Nanobody design against a Big-1 domain-containing protein from Planctomycetota

Target sequence: MKLVNRKSMFFYLMCIGILFMNSCAQTPPYGEAIKIIVTPHKLSICSGSEDTIFVKLLDKEGGPLFGMEVKAVSTSPTVATVTPGALTDATGKATFTVKGISPGATTIVLSVAGQKATMEVIFIEH

Starting nanobody, the binder (each chain is numbered sequentially): QVQLQESGGGLVQAGGSLRLSCAASGRSFSDLSVGWFRQAPGKEREFVAAINSSGSITNYADSVKGRFTISRDNAKNTVYLQMNSLKPEDTAVYYCAARAGDGFNFGKVYWGQGTQVTVSS

Co-folded model of the target and the binder:
């Protein structure tokens, strides 16, 4: 069995530019990087409260991505729930509502185009 | 490739209603998110509304919330914009646009040629 490893040469170049390795871990065309900006990264809410998180999607040139469906899941929906999906507007922004249910912590997982981002929610009784 | 054709534009008095249609050919709409945009003379093109591929999620510009409704019929490869309580400020050329909303390759945005909506006072 012959393992022709053209990736050895590629890895040596990636070791030289190891920092661009984080950007070079992409796969073609799946590796089209969507920059996912979640605001805020951490949210504290009180009982009976709702708050908003924003997700901004940008292409690799920093251009906004409209019409992209961003899905959201709370890992502990007994602590807080989240709008399950939203579409980005012309500025690339999608808006989600987080609703506190009971004290604890949960993570909101945001998914789009095979990529994920997370943010933390802490429900504070008070 | 997808080709988009808008229809349903025209002249209407303020307070009236119109329904715009965006029909797709060459490819099914069922995998695409679709949006409506508009451009008034001397202004930049602005977002109006969008709908995901299944039709379960919509988004509206604040200026049209409560007055406009986006919907789709994937069997007919058509997206609609129901425009109620029209104002002179709604006068513009309306464009539909489509793209893959959750695809691994967020590719090209396909644009229609536009349909004129004129709202007289």
């Amino acid at each position: 069995m012959k393992l022709v490893n053209r990736k050895s040469m590629f890895f040596y170049l990636m070791c030289i530019g190891i920092l661009f390795m984080n950007s070079c871990a992409q796969t073609p065309p799946y590796g089209e990087a969507i920059k996912i900006i979640v605001t805020p990264h951490k949210l504290s809410i009180c009982s009976g409260s709702e708050d908003t998180i924003f997700v901004k999607l940008l292409d690799k040139e920093g251009g906004p991505l409209f019409g992209m469906e961003v899905k959201a899941v709370s890992t502990s929906p007994t602590v807080a729930t989240v709008t399950p999906g939203a579409l980005t507007d012309a500025t690339g922004k999608a808006t989600f509502t987080v609703k506190g249910i009971s004290p604890g912590a949960t993570t909101i997982v945001l998914s789009v185009a095979g990529q994920k981002a997370t943010m933390e929610v802490i429900f504070i009784e008070h | 490739q997808v080709q988009l054709q808008e229809s349903g534009g025209g002249l209407v008095q303020a307070g009236g209603s119109l329904r715009l249609s965006c029909a797709a050919s060459g490819r099914s709409f069922s995998d695409l998110s679709v949006g409506w945009f508009r451009q008034a003379p001397g202004k930049e093109r602005e977002f109006v509304a969008a709908i995901n591929s299944s039709g379960s999620i919509t988004n509206y510009a604040d200026s049209v919330k409560g007055r406009f409704t986006i919907s789709r019929d994937n069997a007919k490869n058509t997206v609609y914009l129901q425009m109620n309580s029209l104002k002179p400020e709604d006068t513009a050329v309306y464009y539909c646009a489509a793209r893959a909303g959750d695809g691994f390759n967020f590719g090209k945005v396909y644009w229609g040629q536009g349909t004129q909506v004129t709202v007289s006072s």

All structures and binding outcomes here are computer predictions, not measurements.

1. What do Asn59Lys in the binder's CDR2 and Gly101His in its CDR3 do to the starting design? The pair is predicted to weaken binding. Asn59 donates or accepts a hydrogen bond at the backbone of target Leu87, and Gly101 pairs backbone to backbone with target Glu69. The variant has no reliable docked position, and the effects of the two replacements cannot be separated. The starting design remains the running best.

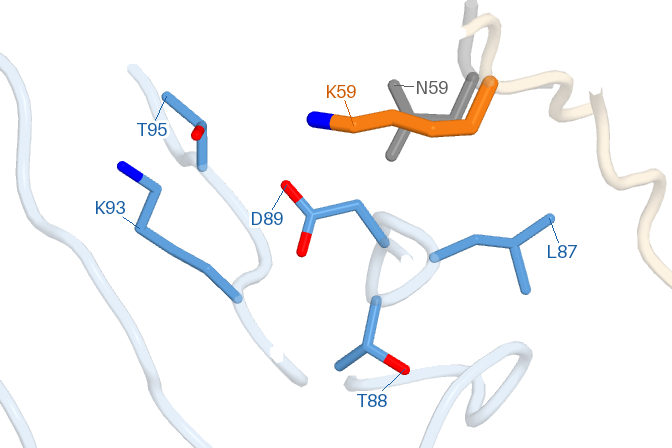
Asn59Lys near target Leu87, Thr88 and Asp89, with the old side chain gray, the new one orange and target residues blue. The close-ups each come from a single predicted structure, whose polar contacts are dashed; only those that persist from model to model count as bonds in the text.

2. How does Arg99Tyr, in the binder's CDR3, fare? Predicted binding is weaker. Arg99 lies against target Phe66 and hydrogen-bonds to its backbone, whereas the tyrosine variant cannot be placed with confidence. A rigid ring probably cannot reproduce the reach and hydrogen-bond geometry of arginine, so Arg99 stays.

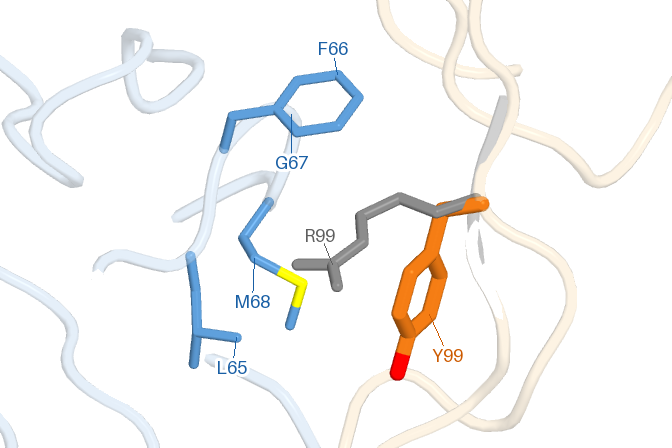
Arg99Tyr overlaid on the earlier pose, beside target Leu65, Phe66, Gly67 and Met68.

3. What follows from Ala50Gly in the binder's CDR2? It is predicted to strengthen binding. Both alanine and glycine only graze target Leu87, so the contact changes lie elsewhere: binder Asn59 gains a hydrogen bond to the backbone of target Thr88, while binder Asn52 loses its packing against Leu87. Removing the methyl group may let CDR2 settle differently against this target strand. The variant becomes the running best.

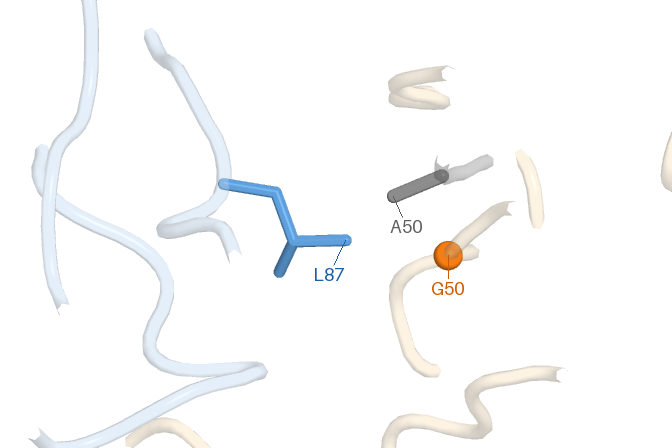
Ala50Gly next to target Leu87.

4. What is the effect of combining Asn52Arg in the binder's CDR2 with Phe106Leu in its CDR3? The pair is computed to be strongly unfavorable. In the running best, Asn52 hydrogen-bonds to target Glu69, and Phe106 nestles among target Glu32, Ile34, Met68 and Ala113. The variant yields no trustworthy complex. Arginine could in principle pair with the glutamate but may be too long here, and leucine offers less surface than a ring. Either could be responsible, and neither is kept.

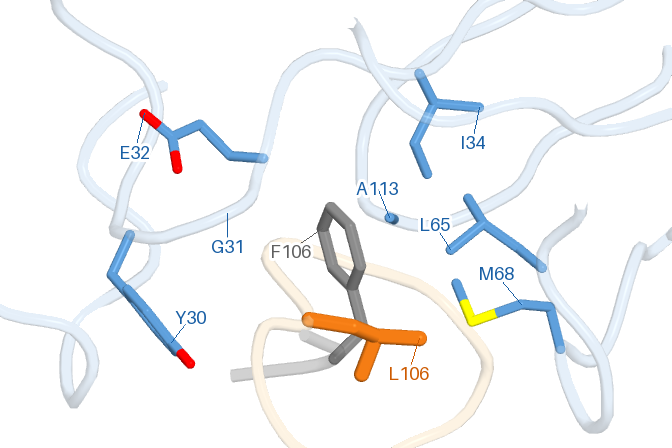
Phe106Leu overlaid on the earlier pose, among target Glu32, Ile34, Leu65, Met68 and Ala113.

5. And what about Asn52Ser alone in the binder? Predicted binding is much weaker. The running best has a hydrogen bond from Asn52 to target Glu69, and with serine the docking becomes uncertain. Serine is polar too, but its shorter side chain may not reach the carboxylate. This position is sensitive by itself, so the previous result need not be due to Leu106. Asn52 is retained.

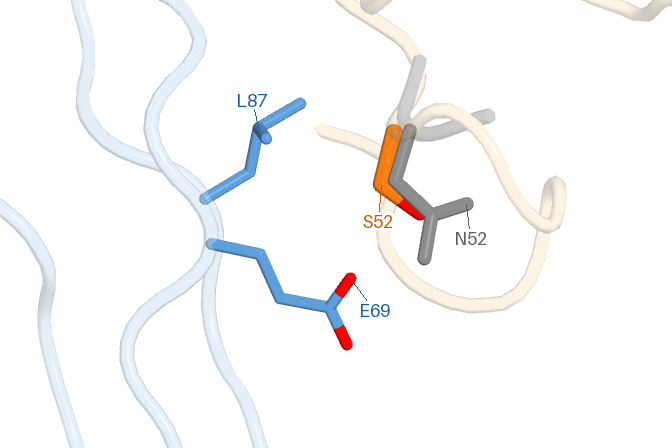
Asn52Ser overlaid on the earlier pose, with target Glu69 and Leu87.

6. How does the calculation treat Ile51Leu in the binder's CDR2? It is disfavored. Ile51 only brushes target Leu87, while Leu51 has no consistent target contact and the binder docks in a different pose. So marginal a contact hardly explains the result. Isoleucine's branching close to the backbone may instead help to shape CDR2, and it stays in the running best.

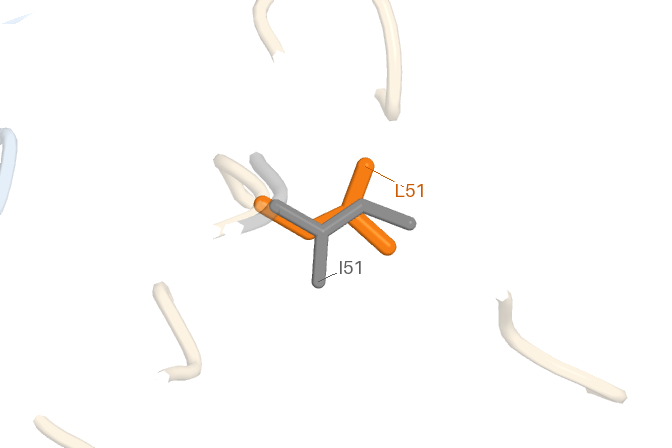
Ile51Leu with the old binder laid onto the new pose, and no target residue near enough to draw.

7. What does Arg99Asn do in the binder's CDR3? It is expected to hurt considerably. Arg99 in the running best rests against target Phe66 and Gly67 and hydrogen-bonds to the Phe66 backbone. The asparagine variant finds no dependable pose. An amide can donate hydrogen bonds, but this one probably falls short of its partner and offers little surface for packing. The replacement is dropped.

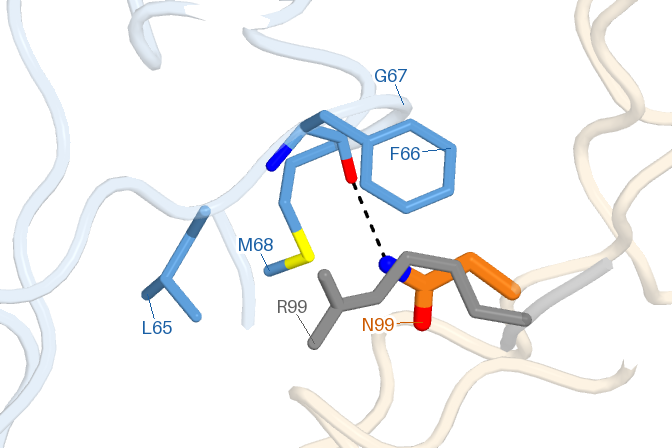
Arg99Asn beside target Leu65, Phe66, Gly67 and Met68.

8. How do Ile51Tyr in the binder's CDR2 and Phe104Trp in its CDR3 perform together? They are predicted to weaken binding sharply. Ile51 makes only glancing contact with target Leu87, as does Phe104 with target Tyr30, yet the variant has no well-defined placement. Those contacts explain little. Either larger side chain might disturb its own loop, and the running best keeps both original residues.

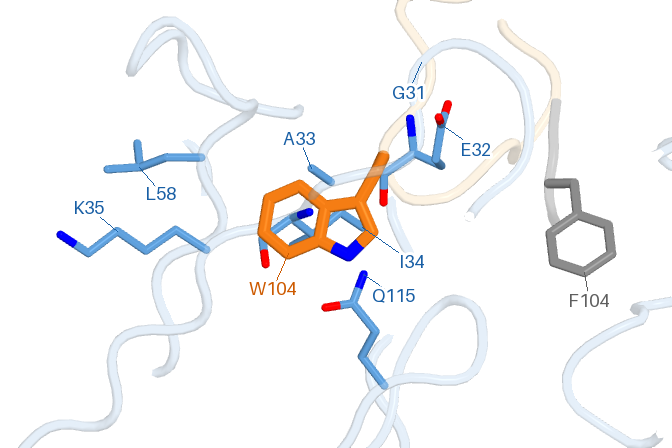
Phe104Trp overlaid on the earlier pose, near target Gly31, Glu32, Ala33 and Ile34.

9. What happens with Gly50Asp in the binder's CDR2? The calculation strongly disfavors it. Gly50 sits just within reach of target Leu87, and the aspartate variant cannot be docked reliably. Since glycine also does better than alanine, space here is probably tight, and a carboxylate beside a hydrophobic leucine would be poorly solvated as well. Gly50 stays.

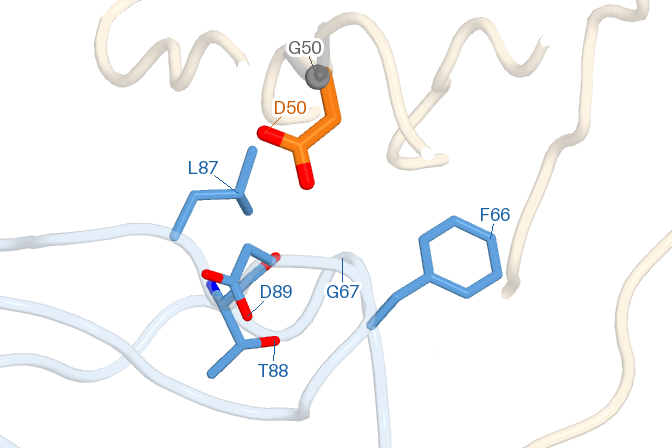
Gly50Asp overlaid on the earlier pose, near target Phe66, Leu87, Thr88 and Asp89.

10. What comes of Asn105Ser in the binder's CDR3? It is computed to be unfavorable. Asn105 skims target Tyr30, and serine makes no lasting contact. Farther away, binder Ile57 loses its packing with target Leu87, binder Asn59 loses its hydrogen bond to the backbone of target Thr88, and target Ala90 trades binder Phe47 for Phe37. These distant changes suggest a shift in how the whole binder sits. The running best is unchanged.

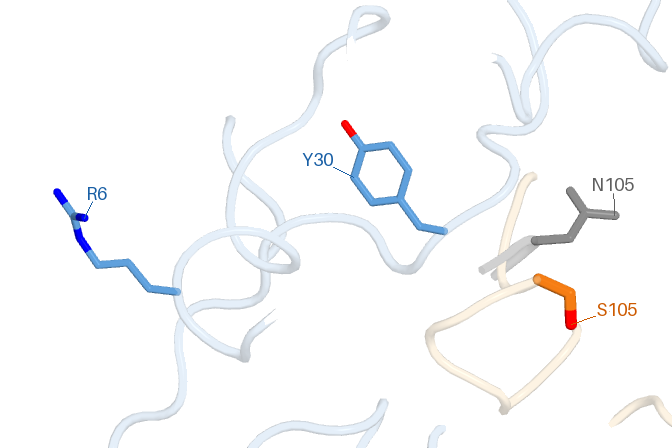
Asn105Ser with target Arg6 and Tyr30.

11. What is the result of Ile57His in the binder's CDR2 together with Ala100Tyr in its CDR3? Predicted binding is far weaker. Ile57 covers target Glu69, Gly85, Ala86 and Leu87, while Ala100 just reaches target Met68. The variant's position on the target is unresolved. A polar histidine may suit that largely nonpolar patch poorly, or tyrosine may crowd CDR3, but this trial cannot say which. Neither is carried forward.

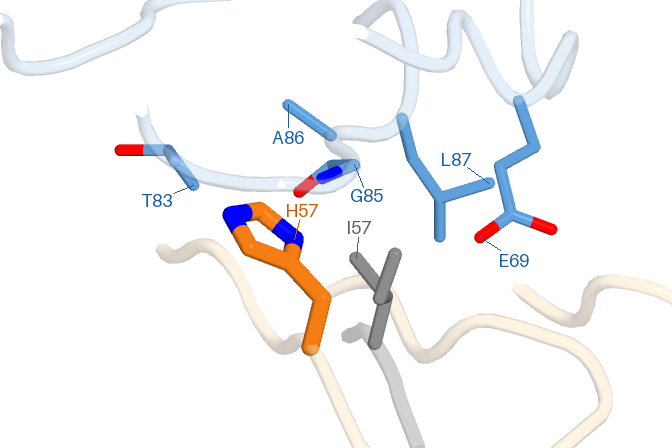
Ile57His near target Glu69, Gly85, Ala86 and Leu87.

12. What do Gly101Gln and Phe106Tyr, both in the binder's CDR3, do? Together they are expected to help. Where Gly101 has a backbone hydrogen bond with target Glu69, Gln101 bonds to the backbones of both target Gly67 and Glu69. Tyr106 keeps the ring's contacts with target Glu32, Ile34, Met68 and Ala113, adds Leu65, and hydrogen-bonds to the backbones of Glu32 and Ala33. Binder Asn52 now also leans against Glu69, although binder Ser33 and Arg99 stop packing against Gly67. The new amide and hydroxyl plausibly satisfy exposed backbone groups, but neither is shown to account for the gain alone. Both join the running best.

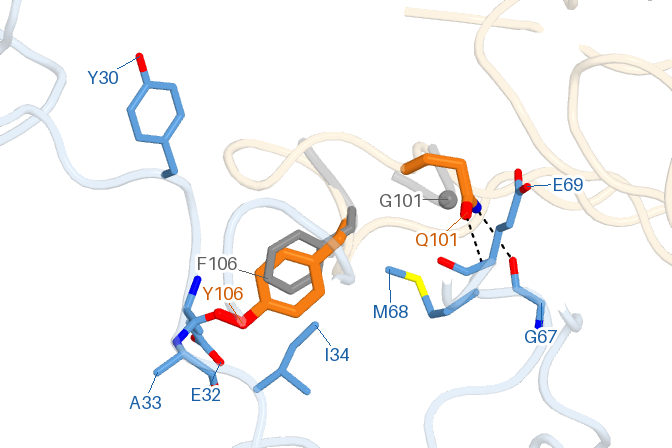
Phe106Tyr and Gly101Gln with target Glu32, Ala33, Ile34, Gly67, Met68 and Glu69.

13. How does the binder respond to Arg99Gly? The replacement is predicted to weaken binding greatly. Arg99 now stretches along target Leu65 and Met68 and still hydrogen-bonds to the Phe66 backbone. Glycine has no side chain for either job, and the variant gives no convincing pose. Taken with tyrosine and asparagine, this suggests a need for a long, flexible hydrogen-bond donor. Arg99 remains.

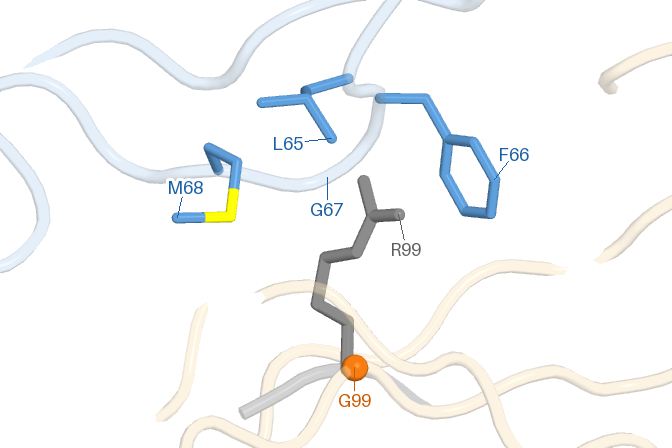
Arg99Gly overlaid on the earlier pose, beside target Leu65, Phe66, Gly67 and Met68.

14. What is the effect of Ser33Arg in the binder's CDR1? It is computed to be highly unfavorable. Ser33 hydrogen-bonds to the backbone of target Gly67, and with arginine the complex is poorly defined. A serine bonding to backbone implies a close approach, which probably leaves no room for a long side chain, even with acidic target Glu69 nearby. The running best keeps Ser33.

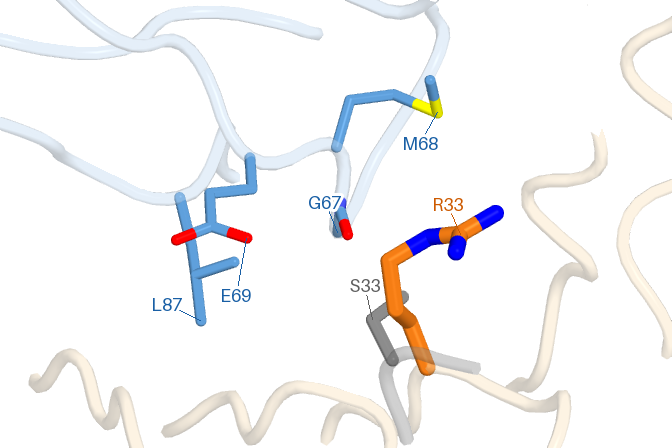
Ser33Arg near target Gly67, Met68, Glu69 and Leu87.

15. And how does Ser33Gln fare at the same binder position? It is expected to hurt badly. Glutamine is neutral and could in principle replace serine's hydrogen bond to the backbone of target Gly67, yet no reliable pose emerges. With a charged and a neutral replacement both disfavored, size is the likelier cause. Ser33 stays.

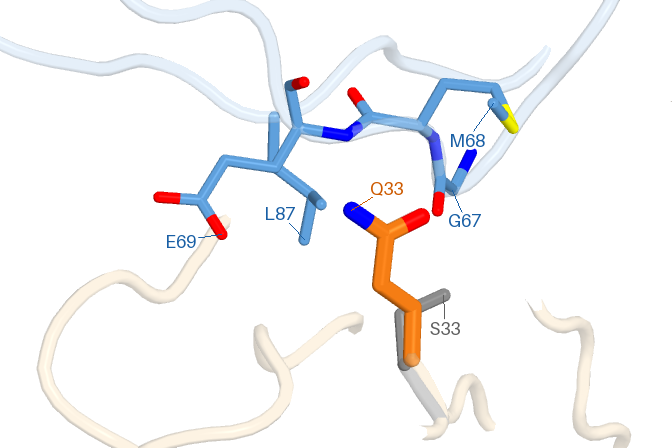
Ser33Gln overlaid on the earlier pose, near target Gly67, Met68, Glu69 and Leu87.

16. What does Tyr106Asp do in the binder's CDR3? Predicted binding is about the same. Tyrosine's hydrogen bonds to the backbones of target Glu32 and Ala33 disappear, along with its packing against Glu32, Ile34, Leu65, Met68 and Ala113. Aspartate instead forms a salt bridge with target Lys60. That charge pair may offset the losses, and the result suggests that a ring is not essential here. With no gain, the running best keeps Tyr106.

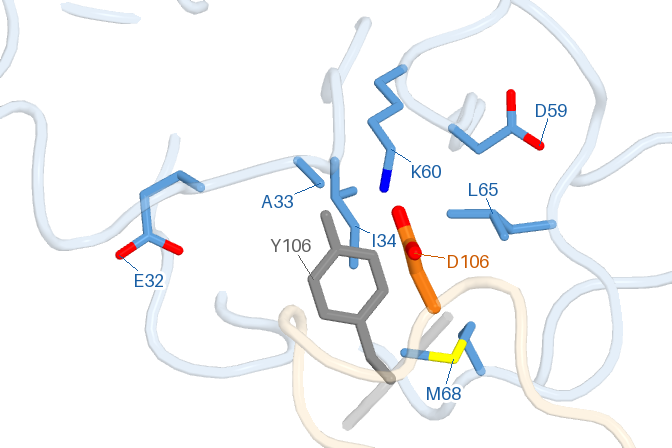
Tyr106Asp with target Glu32, Ala33, Ile34, Lys60, Leu65 and Met68.

17. What follows from Asn59Leu in the binder's CDR2 with Gly107Lys in its CDR3? Predicted binding is stronger. Leu59 gives up asparagine's hydrogen bonds to the backbones of target Leu87 and Thr88, but keeps contact with Leu87 and extends to target Asp89. Gly107 has no regular partner, whereas Lys107 forms a salt bridge with target Glu61. Binder Asn52 regains contact with Leu87, binder Phe104 meets target Gly31, and binder Phe47 leaves target Ala90. Nonpolar packing and the new charge pair could each contribute. Both replacements enter the running best.

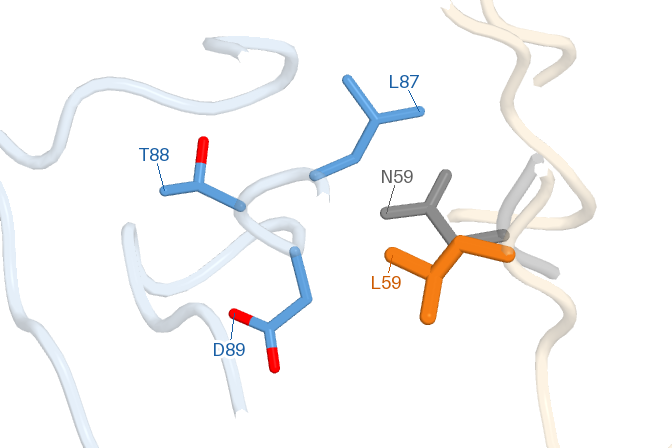
Asn59Leu beside target Leu87, Thr88 and Asp89.

18. How do Asn52Asp and Leu59Phe, both in the binder's CDR2, fare? The calculation heavily disfavors the pair. Asn52 hydrogen-bonds to target Glu69 and touches both it and Leu87, while Leu59 lies against target Leu87 and Asp89. The variant cannot be positioned with any certainty. Aspartate would replace a hydrogen-bond donor with a negative charge facing Glu69, and phenylalanine may be too bulky, but their effects are not separated. Neither is kept.

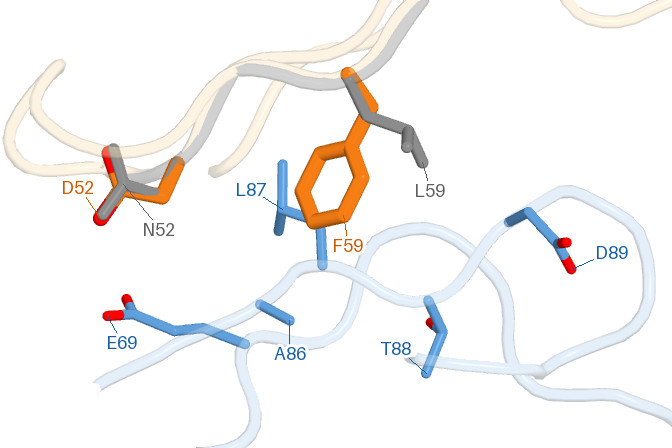
Leu59Phe and Asn52Asp overlaid on the earlier pose, with target Glu69, Ala86, Leu87, Thr88 and Asp89.

The best design overall is the one from trial 17, carrying Ala50Gly, Asn59Leu, Gly101Gln, Phe106Tyr and Gly107Lys. Its interface is modelled with confidence, and its predicted binding is far stronger than that of the starting design.

Final nanobody sequence: QVQLQESGGGLVQAGGSLRLSCAASGRSFSDLSVGWFRQAPGKEREFVAGINSSGSITLYADSVKGRFTISRDNAKNTVYLQMNSLKPEDTAVYYCAARAQDGFNYKKVYWGQGTQVTVSS

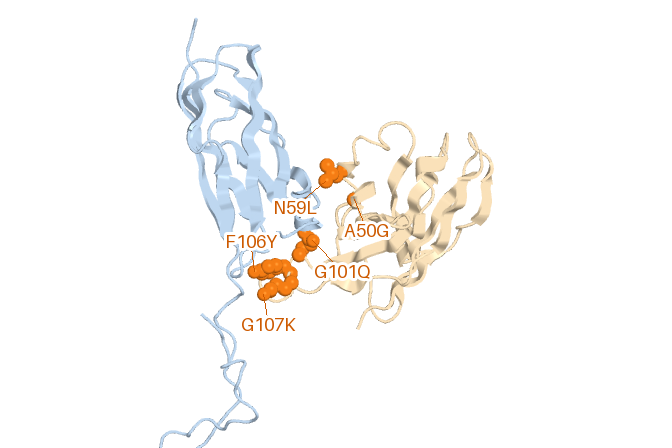
The whole final complex, with the target pale blue, the binder pale orange and the side chains that differ from the start as orange spheres.

For this target, the predictions favor a binder that hydrogen-bonds along the stretch from Phe66 to Glu69 with side chains of well-matched length. That means a small serine at binder position 33 for the Gly67 backbone, asparagine at 52 for Glu69, and a long arginine at 99 for the Phe66 backbone. Glutamine at 101, favored as part of a pair, adds bonds to the same stretch. Around these, binder Phe37 and Val109 meet target Phe66, while aliphatic Ile57 and Leu59 cover the strand around target Leu87, with glycine preferred at binder position 50.

The binder's CDR3 also reaches the target loop from Tyr30 to Ile34, through Phe104, the backbone of Gly103 and Tyr106. Position 106 allows a choice, since an aspartate paired with target Lys60 is predicted to do about as well as tyrosine. Lysine at 107 complements target Glu61, though it is tested only together with Leu59.

The predictions argue against long side chains at binder position 33, added bulk or negative charge at 50, and giving up Asn52 or Arg99. They also favor leaving Ile51 and Asn105 alone, a reminder that residues with little target contact can still affect how the binder sits.